# Antibody mutations against ribosomal protein eL31

An arginine, long and positively charged, sits on a strand in this site on the large ribosomal subunit protein eL31 of *Aeropyrum pernix*. What should an antibody Fv place around it? Every structure and binding effect here is predicted, and none is measured.

Target: MPSEGTWVYVVNLRRVYWGRRTRRAIRAVRMVREFVRRHTKADEVVIDNELNNYIWSRSREKPPARVKIIVSIREEEPEEGGERIRKAVVRLAGRKLRPGRYKG

Starting Fv: VH: QVQLQQSGPRLVRPSQTLSLTCAISGDSVSSDSAAWSWIRQSPSRGLEWLGRTYYRSDWYNDYAVSVKSRITVNPDTSRNQFTLQLNSVTPEDTALYYCARHDYDSFGYYFDYWGQGTLVTVSS VL: QSALTQPASVSGSPGQSITISCTGTSSDVGGWNYVHWYQQHPDKAPKVLLYEVSNRPSGVSSRFSGSKSGNTASLTISGLQAEDQADYHCSSYTYDSTYVFGGGTKLTVL

Co-folded model of the target and the binder:
């Protein structure tokens, strides 16, 4: 992985429907977080409010089966001897934006 | 090519509701690749983002904390436009109001198209 | 008061370089790479100049560059030209999915 950059992924959330209905949105957000950690090696994952709102939609009893996300990776270097931190910031992507690596 | 055309009254009395409309051409207000915002500009506060509406399987809104209790942004899909309503205005709400598009499909996540601006004066 | 701090004005002579700062907090400028700069000429709507700190949209001159360190973003204009005389606004996304702007900087080309 380049040390910083932006990627677009589609995350399959269908497995949240295998458990209790009342916890599906919580599990969906957890699935997104774990997906990002695996694919980007991020130490910290921040979920944007728009993405969280989309997953927790009040107009639906269930989270979406798939979600397209933008993941921005930033490495914060300590100035005086601390450890480097890979921080991923995750936002909701538009539906036409194609998955892949982007400059940025 | 996307164009945003604003309309609405330019003078509003204190305590009344400020209402503005932004008509969209070249895109759809219900596009799931965009969000539609209102931004205002005054000499004392500079540019200030007020709120947005957008469609992602359903309609959502996000509003700035400073106006959240007074603002409503609504889409109108039949007329392909969106509106601003700001309740209980005071002279501090006097500003140049812009509507703007935020394109989720163009990488960058910035306001790429703006309306022409509407100067709204709040005065008795 | 604006959420992001910019100098009120800056000036330079043609051919010089100038830099405009934009200072926020760890919850906006420091926490996100979604810092954008807009150029605004008199009686016109703002136009995006730089996005995500340092990226130029198509059609923006390479004389415009951006950087960020900590909670402060910087716009640098090299080879200053008369047409660069305008207001410059920084913006940032926030943790609560809102946008904040700086107070704006008036650039005067001497």
């Amino acid at each position: 992985m380049p040390s910083e950059g932006t990627w677009v992924y589609v995350v399959n959330l269908r497995r949240v429907y295998w458990g209790r209905r009342t916890r599906r949105a919580i599990r969906a957000v957890r699935m997104v977080r774990e997906f990002v950690r695996r694919h980007t090696k991020a130490d910290e994952v921040v979920i944007d409010n728009e993405l969280n709102n989309y997953i927790w939609s009040r107009s639906r009893e269930k989270p979406p089966a798939r979600v397209k996300i933008i993941v921005s990776i930033r490495e914060e270097e300590p100035e005086e001897g601390g450890e480097r931190i890979r921080k991923a910031v995750v936002r909701l992507a538009g539906r036409k934006l194609r998955p892949g690596r982007y400059k940025g | 090519q996307v164009q945003l055309q604003q309309s609405g009254p330019r003078l509003v009395r204190p305590s009344q509701t400020l209402s503005l409309t932004c008509a969209i051409s070249g895109d759809s207000v219900s596009s799931d690749s965009a969000a539609w915002s209102w931004i205002r500009q005054s000499p004392s506060r500079g540019l200030e983002w007020l709120g947005r509406t957008y469609y992602r399987s359903d309609w959502y809104n996000d509003y700035a904390v400073s106006v959240k209790s007074r603002i409503t942004v609504n889409p109108d899909t039949s007329r392909n436009q969106f509106t601003l309503q700001l309740n209980s205005v005071t002279p501090e709400d006097t500003a140049l109001y812009y509507c703007a598009r935020h394109d989720y499909d163009s990488f960058g996540y910035y306001f790429d198209y703006w309306g022409q601006g509407t100067l709204v004066t709040v005065s008795s | 008061q604006s959420a992001l701090t910019q100098p009120a004005s800056v000036s330079g002579s043609p051919g010089q370089s100038i830099t405009i700062s934009c200072t926020g907090t760890s919850s906006d400028v420091g926490g996100w790479n979604y810092v954008h700069w807009y150029q605004q000429h008199p009686d016109k709507a703002p136009k995006v100049l730089l996005y995500e700190v340092s990226n130029r949209p198509s059609g923006v001159s390479s004389r415009f560059s951006g950087s960020k360190s900590g909670n402060t973003a910087s716009l640098t204009i090299s080879g200053l030209q008369a047409e660069d005389q305008a207001d410059y606004h920084c913006s940032s996304y926030t943790y609560d999915s809102t946008y904040v702007f700086g107070g704006g900087t008036k650039l005067t080309v001497l």

H: and L: mark the binder's heavy and light chains, and target residues have no prefix. Numbering is sequential along each chain.

## Mutant 1

Problem: The starting Fv has no reliably modelled pose, so its contacts are unknown. Does L:Y34->Q in CDR-L1 help?

Solution: Predicted binding is unchanged, and the pose remains uncertain. The start stays as the parent sequence, which only a better mutant replaces.

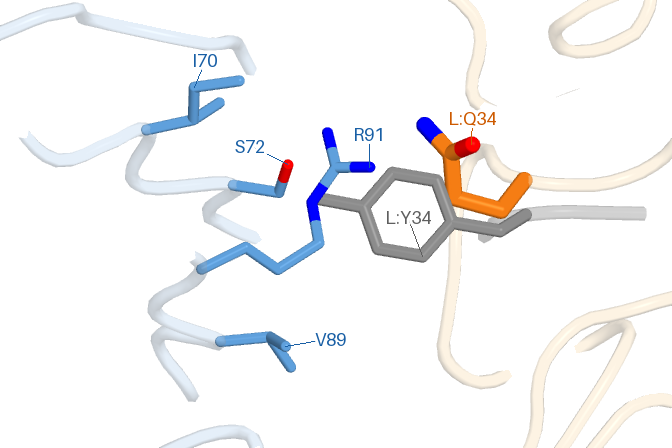
L:Y34->Q near S72, V89 and R91, with the old side chain gray, the new one orange and target residues blue. These views use one predicted model apiece and draw its polar contacts as dashes; only those that persist from model to model count as bonds in the text.

## Mutant 2

Problem: Still without contacts to consult, what do we expect from H:F107->W + L:H36->S, in CDR-H3 and CDR-L1?

Solution: Computed binding goes up, and this becomes the parent sequence. H:W107 lies against T6, V8, I70, L97 and Y102, and its backbone hydrogen-bonds to R91. L:S36 makes no lasting contact. Covering that largely hydrophobic patch may help, but neither mutation is tested alone.

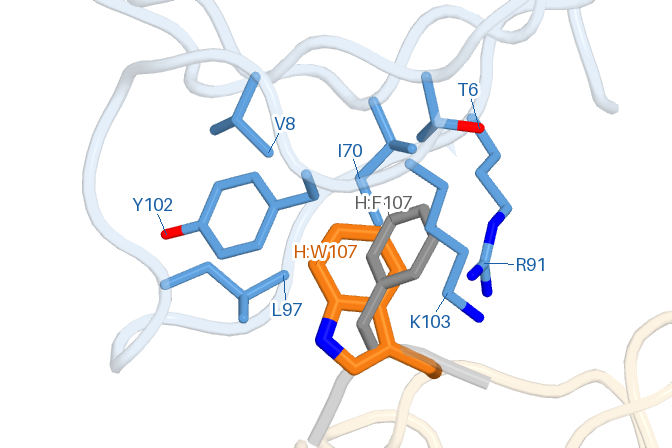
H:F107->W with T6, V8, I70, R91, L97 and Y102.

## Mutant 3

Problem: H:Y109 in CDR-H3 hydrogen-bonds to D48 and rests against R91. What does H:Y109->W do?

Solution: Predicted binding is reduced. Tryptophan touches both residues without the hydrogen bond, and L:Y34 loses its hold on R91. The larger ring may disturb its neighbours in this parent sequence.

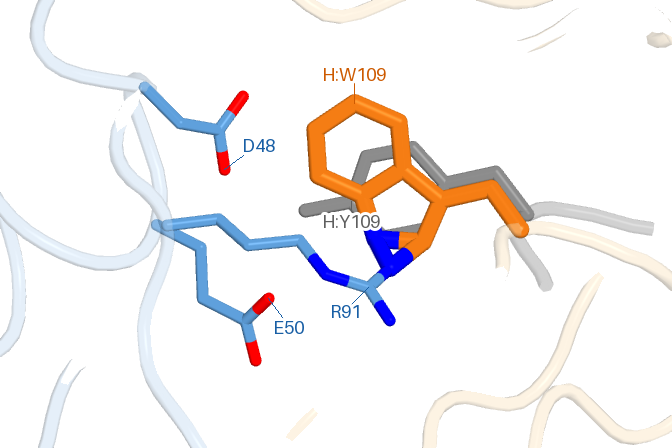
H:Y109->W with D48, E50 and R91.

## Mutant 4

Problem: H:W107 covers the hydrophobic patch, H:Y109 bonds to D48, L:N33 bonds to R74, and L:E52 in CDR-L2 grazes R91. How does H:W107->F + H:Y109->W + L:N33->D + L:E52->Y fare?

Solution: It scores level with the parent sequence. L:D33 forms a salt bridge with R74 and L:Y52 hydrogen-bonds to T6 and S72, but H:F107 loses V8 and R91, and H:W109 loses D48. Gains and losses may cancel.

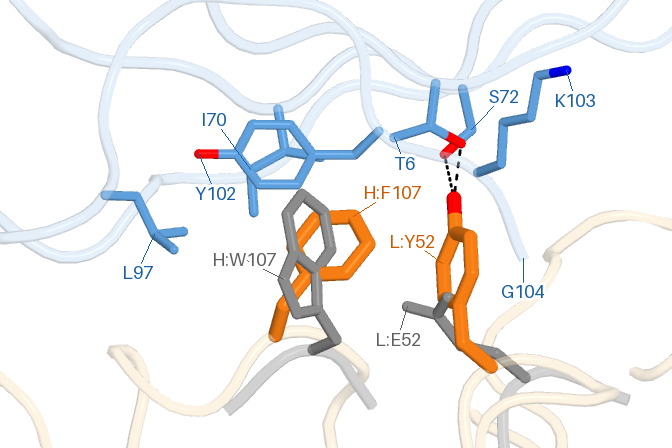
H:W107->F + L:E52->Y with T6, I70, S72 and Y102.

## Mutant 5

Problem: H:W107 occupies the patch, L:G31 brushes R74, E76 and V89, and L:Y99 in CDR-L3 has no stable contact. What about H:W107->F + L:G31->S + L:Y99->W?

Solution: Computed binding holds steady. H:F107 keeps T6, I70 and Y102, while L:W99 stays unengaged. L:S31 hydrogen-bonds to K87, perhaps offsetting the smaller ring's lost packing.

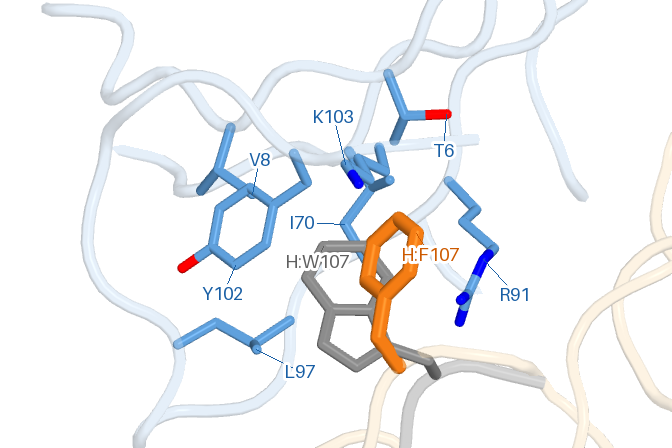
H:W107->F with T6, V8, I70, L97 and Y102.

## Mutant 6

Problem: L:E52 only grazes R91, as L:D96 in CDR-L3 does N49. Does removing both charges with L:E52->Y + L:D96->S matter?

Solution: Predicted binding is unchanged. L:Y52 bonds to T6 and S72, and L:S96 still just brushes N49. H:W107 slips off I70, possibly cancelling a gain.

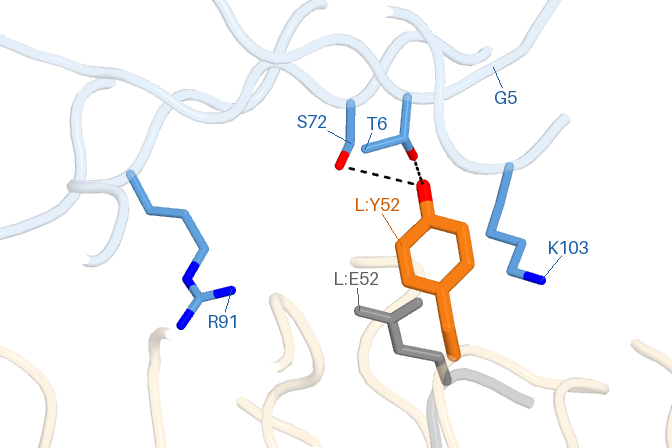
L:E52->Y with T6, S72, R91 and K103.

## Mutant 7

Problem: Again H:W107 holds the patch, L:E52 skims R91 and L:Y99 lacks a partner. What follows from H:W107->F + L:E52->Y + L:Y99->W?

Solution: This mutant is more likely to bind, by the model, and becomes the parent sequence. H:F107 meets I70 and K103, L:Y52 bonds to T6 and S72, and L:W99 remains unengaged. The backbones of H:Y104 and H:S106 gain bonds to G94 and R91 respectively. The combination may let CDR-H3 settle differently.

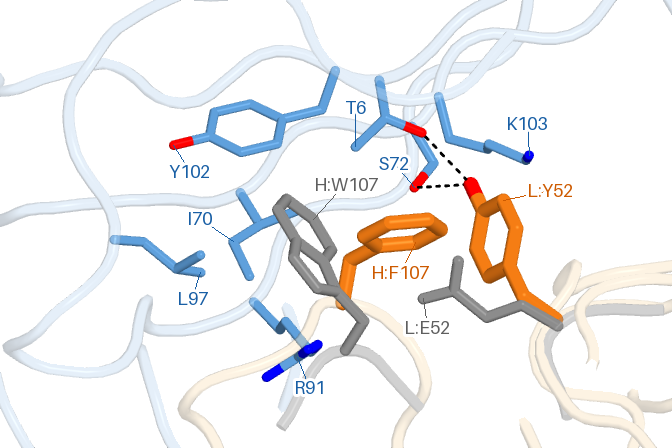
H:W107->F + L:E52->Y with T6, I70, S72 and K103.

## Mutant 8

Problem: In CDR-H3, H:D105 leans on K96 and the H:S106 backbone bonds to R91. Does H:D105->Y + H:S106->L help?

Solution: Computed binding stays about the same. H:L106 reaches T6, I70 and Y102, and both mutated residues bond to R91 through their backbones. Losing the bond between H:Y104 and G94 may offset this.

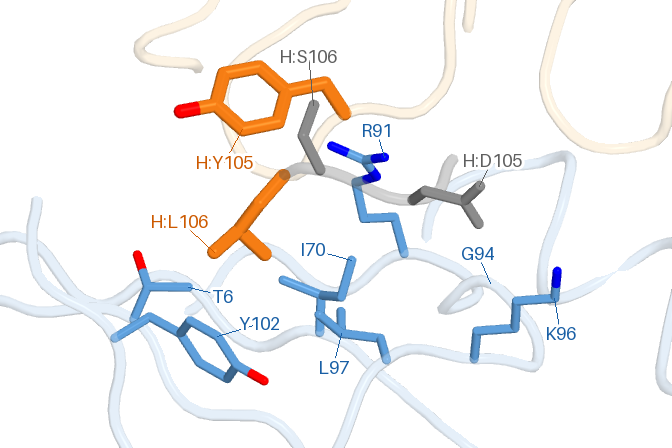
H:D105->Y + H:S106->L with T6, I70, R91, K96 and Y102.

## Mutant 9

Problem: In CDR-L1, L:W32 lies against D48 and V89, L:N33 grazes R74, and L:S36 has no regular partner. What does L:W32->Y + L:N33->D + L:S36->T bring?

Solution: It scores alongside the parent sequence. L:D33 pairs with R74, L:Y32 keeps only V89, and L:T36 adds no contact. Reduced packing may balance the salt bridge.

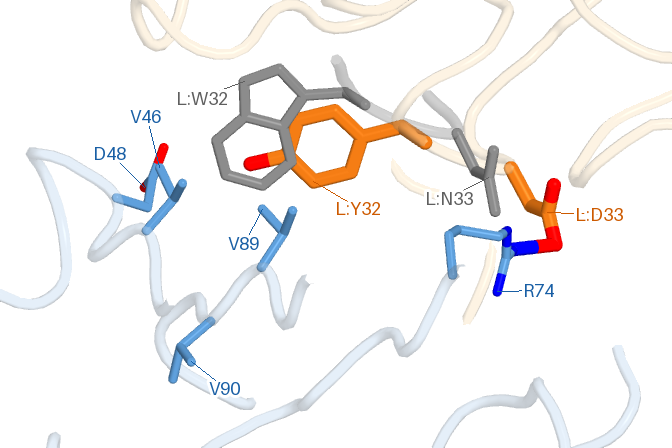
L:W32->Y + L:N33->D with D48, R74 and V89.

## Mutant 10

Problem: L:Y52 hydrogen-bonds to T6 and S72. What happens on reverting it with L:Y52->E?

Solution: The reversion is predicted to diminish binding slightly. Glutamate merely brushes T6 and G104. Tyrosine's reach and hydroxyl probably give a small benefit, which other mutations could mask in mutants 4 and 6.

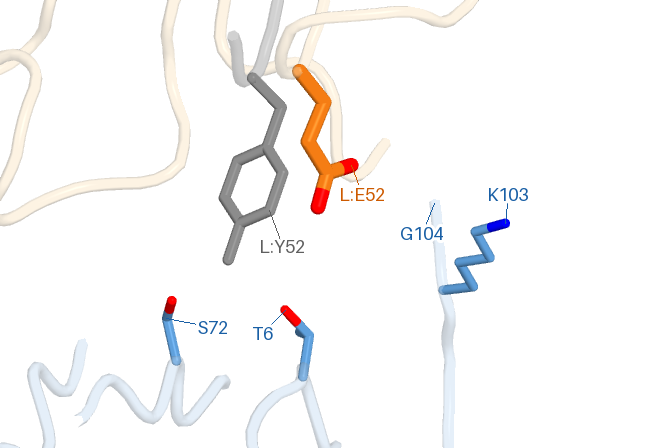
L:Y52->E with T6, S72, K103 and G104.

## Mutant 11

Problem: H:S106 offers R91 a backbone bond, L:N33 skims R74, and L:S36 is unengaged. How does H:S106->L + L:N33->D + L:S36->T compare?

Solution: It scores slightly above the parent sequence and replaces it. H:L106 keeps the bond and covers T6, I70, L97 and Y102, L:D33 salt-bridges R74, and L:T36 stays unengaged. Nonpolar packing and charge pairing plausibly contribute, though their effects are not separated.

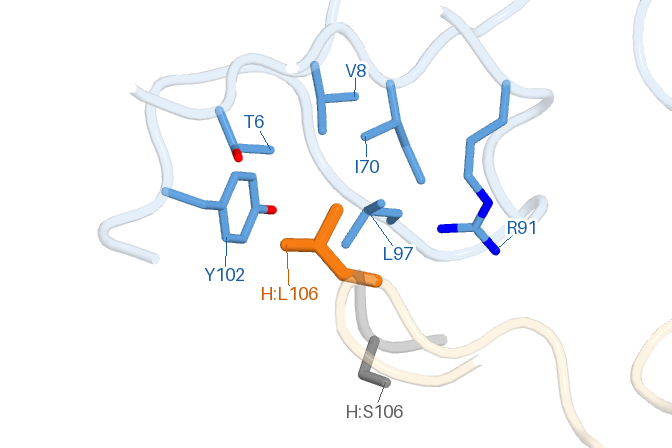
H:S106->L with T6, I70, R91, L97 and Y102.

## Mutant 12

Problem: H:S31 in CDR-H1 has no lasting contact, while H:Y109 now bonds to E50 and rests on R91. What of H:S31->E + H:Y109->W?

Solution: Predicted binding is unchanged. H:E31 finds no partner, and H:W109 keeps R91 but loses E50. The contacts do not explain why tryptophan is tolerated here, unlike in mutant 3.

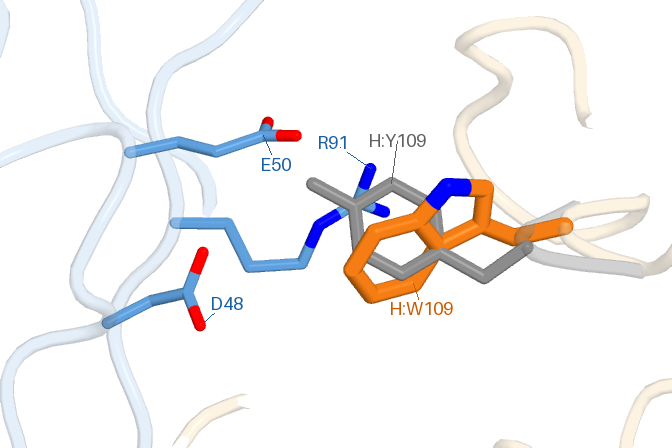
H:Y109->W beside D48, E50 and R91.

## Mutant 13

Problem: H:S57 in CDR-H2 lightly touches Y54 and S57 on a target helix. Does H:S57->D change anything?

Solution: Computed binding hardly moves. Aspartate hydrogen-bonds to Y54, but nearby heavy-chain bonds to N53 and N49 disappear, suggesting an even trade.

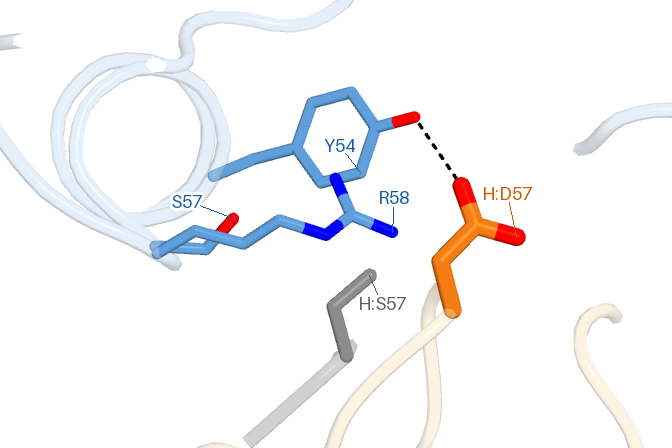
H:S57->D with the target's Y54, S57 and R58.

## Mutant 14

Problem: L:G30 in CDR-L1 bonds to R74 through its backbone. What does adding a negative charge with L:G30->D do?

Solution: Computed binding goes down. L:D30 makes no stable contact, and L:G31 also loses its backbone bond to R74. Glycine probably permits a loop shape that aspartate disfavors.

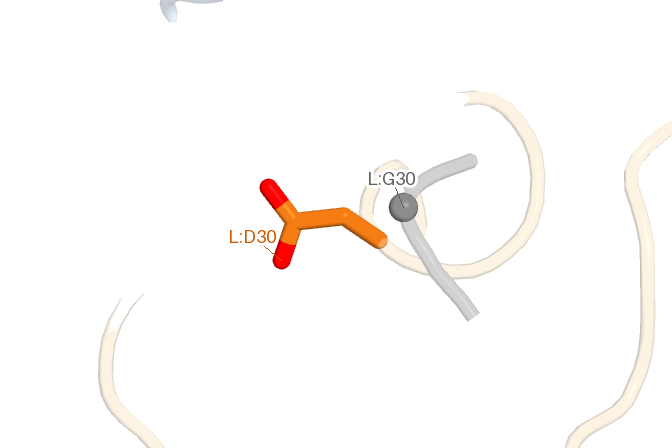
L:G30->D, with no target residue close enough to draw.

## What the predictions favor

Mutant 11 is the best overall. Its predicted binding is far better than the start's, although its modelled interface remains weak.

Final Fv: VH: QVQLQQSGPRLVRPSQTLSLTCAISGDSVSSDSAAWSWIRQSPSRGLEWLGRTYYRSDWYNDYAVSVKSRITVNPDTSRNQFTLQLNSVTPEDTALYYCARHDYDLFGYYFDYWGQGTLVTVSS VL: QSALTQPASVSGSPGQSITISCTGTSSDVGGWDYVTWYQQHPDKAPKVLLYYVSNRPSGVSSRFSGSKSGNTASLTISGLQAEDQADYHCSSYTYDSTWVFGGGTKLTVL

It carries H:S106->L + L:N33->D + L:H36->T + L:E52->Y + L:Y99->W.

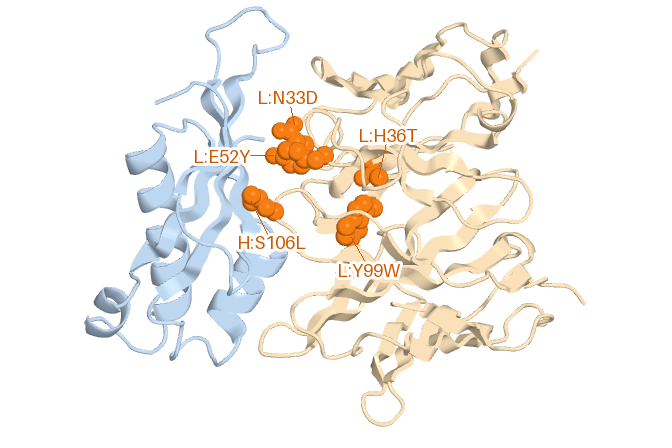
The final complex, with the target pale blue, the binder pale orange and side chains that differ from the start as orange spheres.

The predictions favor a hydrophobic CDR-H3 side chain, such as H:L106, on the patch formed by T6, I70, L97 and Y102. They surround R91 with backbone bonds from that loop and the rings of H:Y109 and L:Y34. L:Y52 offers T6 a hydrogen bond, L:W32 covers D48 and V89, and opposite charges pair L:D33 with R74 and H:R52 with E50. L:T36 and L:W99 come along without direct contacts, so their value is unresolved.

The predictions argue against aspartate in place of L:G30 and, mildly, glutamate in place of L:Y52. Tryptophan in place of H:Y109 is at best tolerated. Extra contacts often leave predicted binding unchanged when others are lost nearby.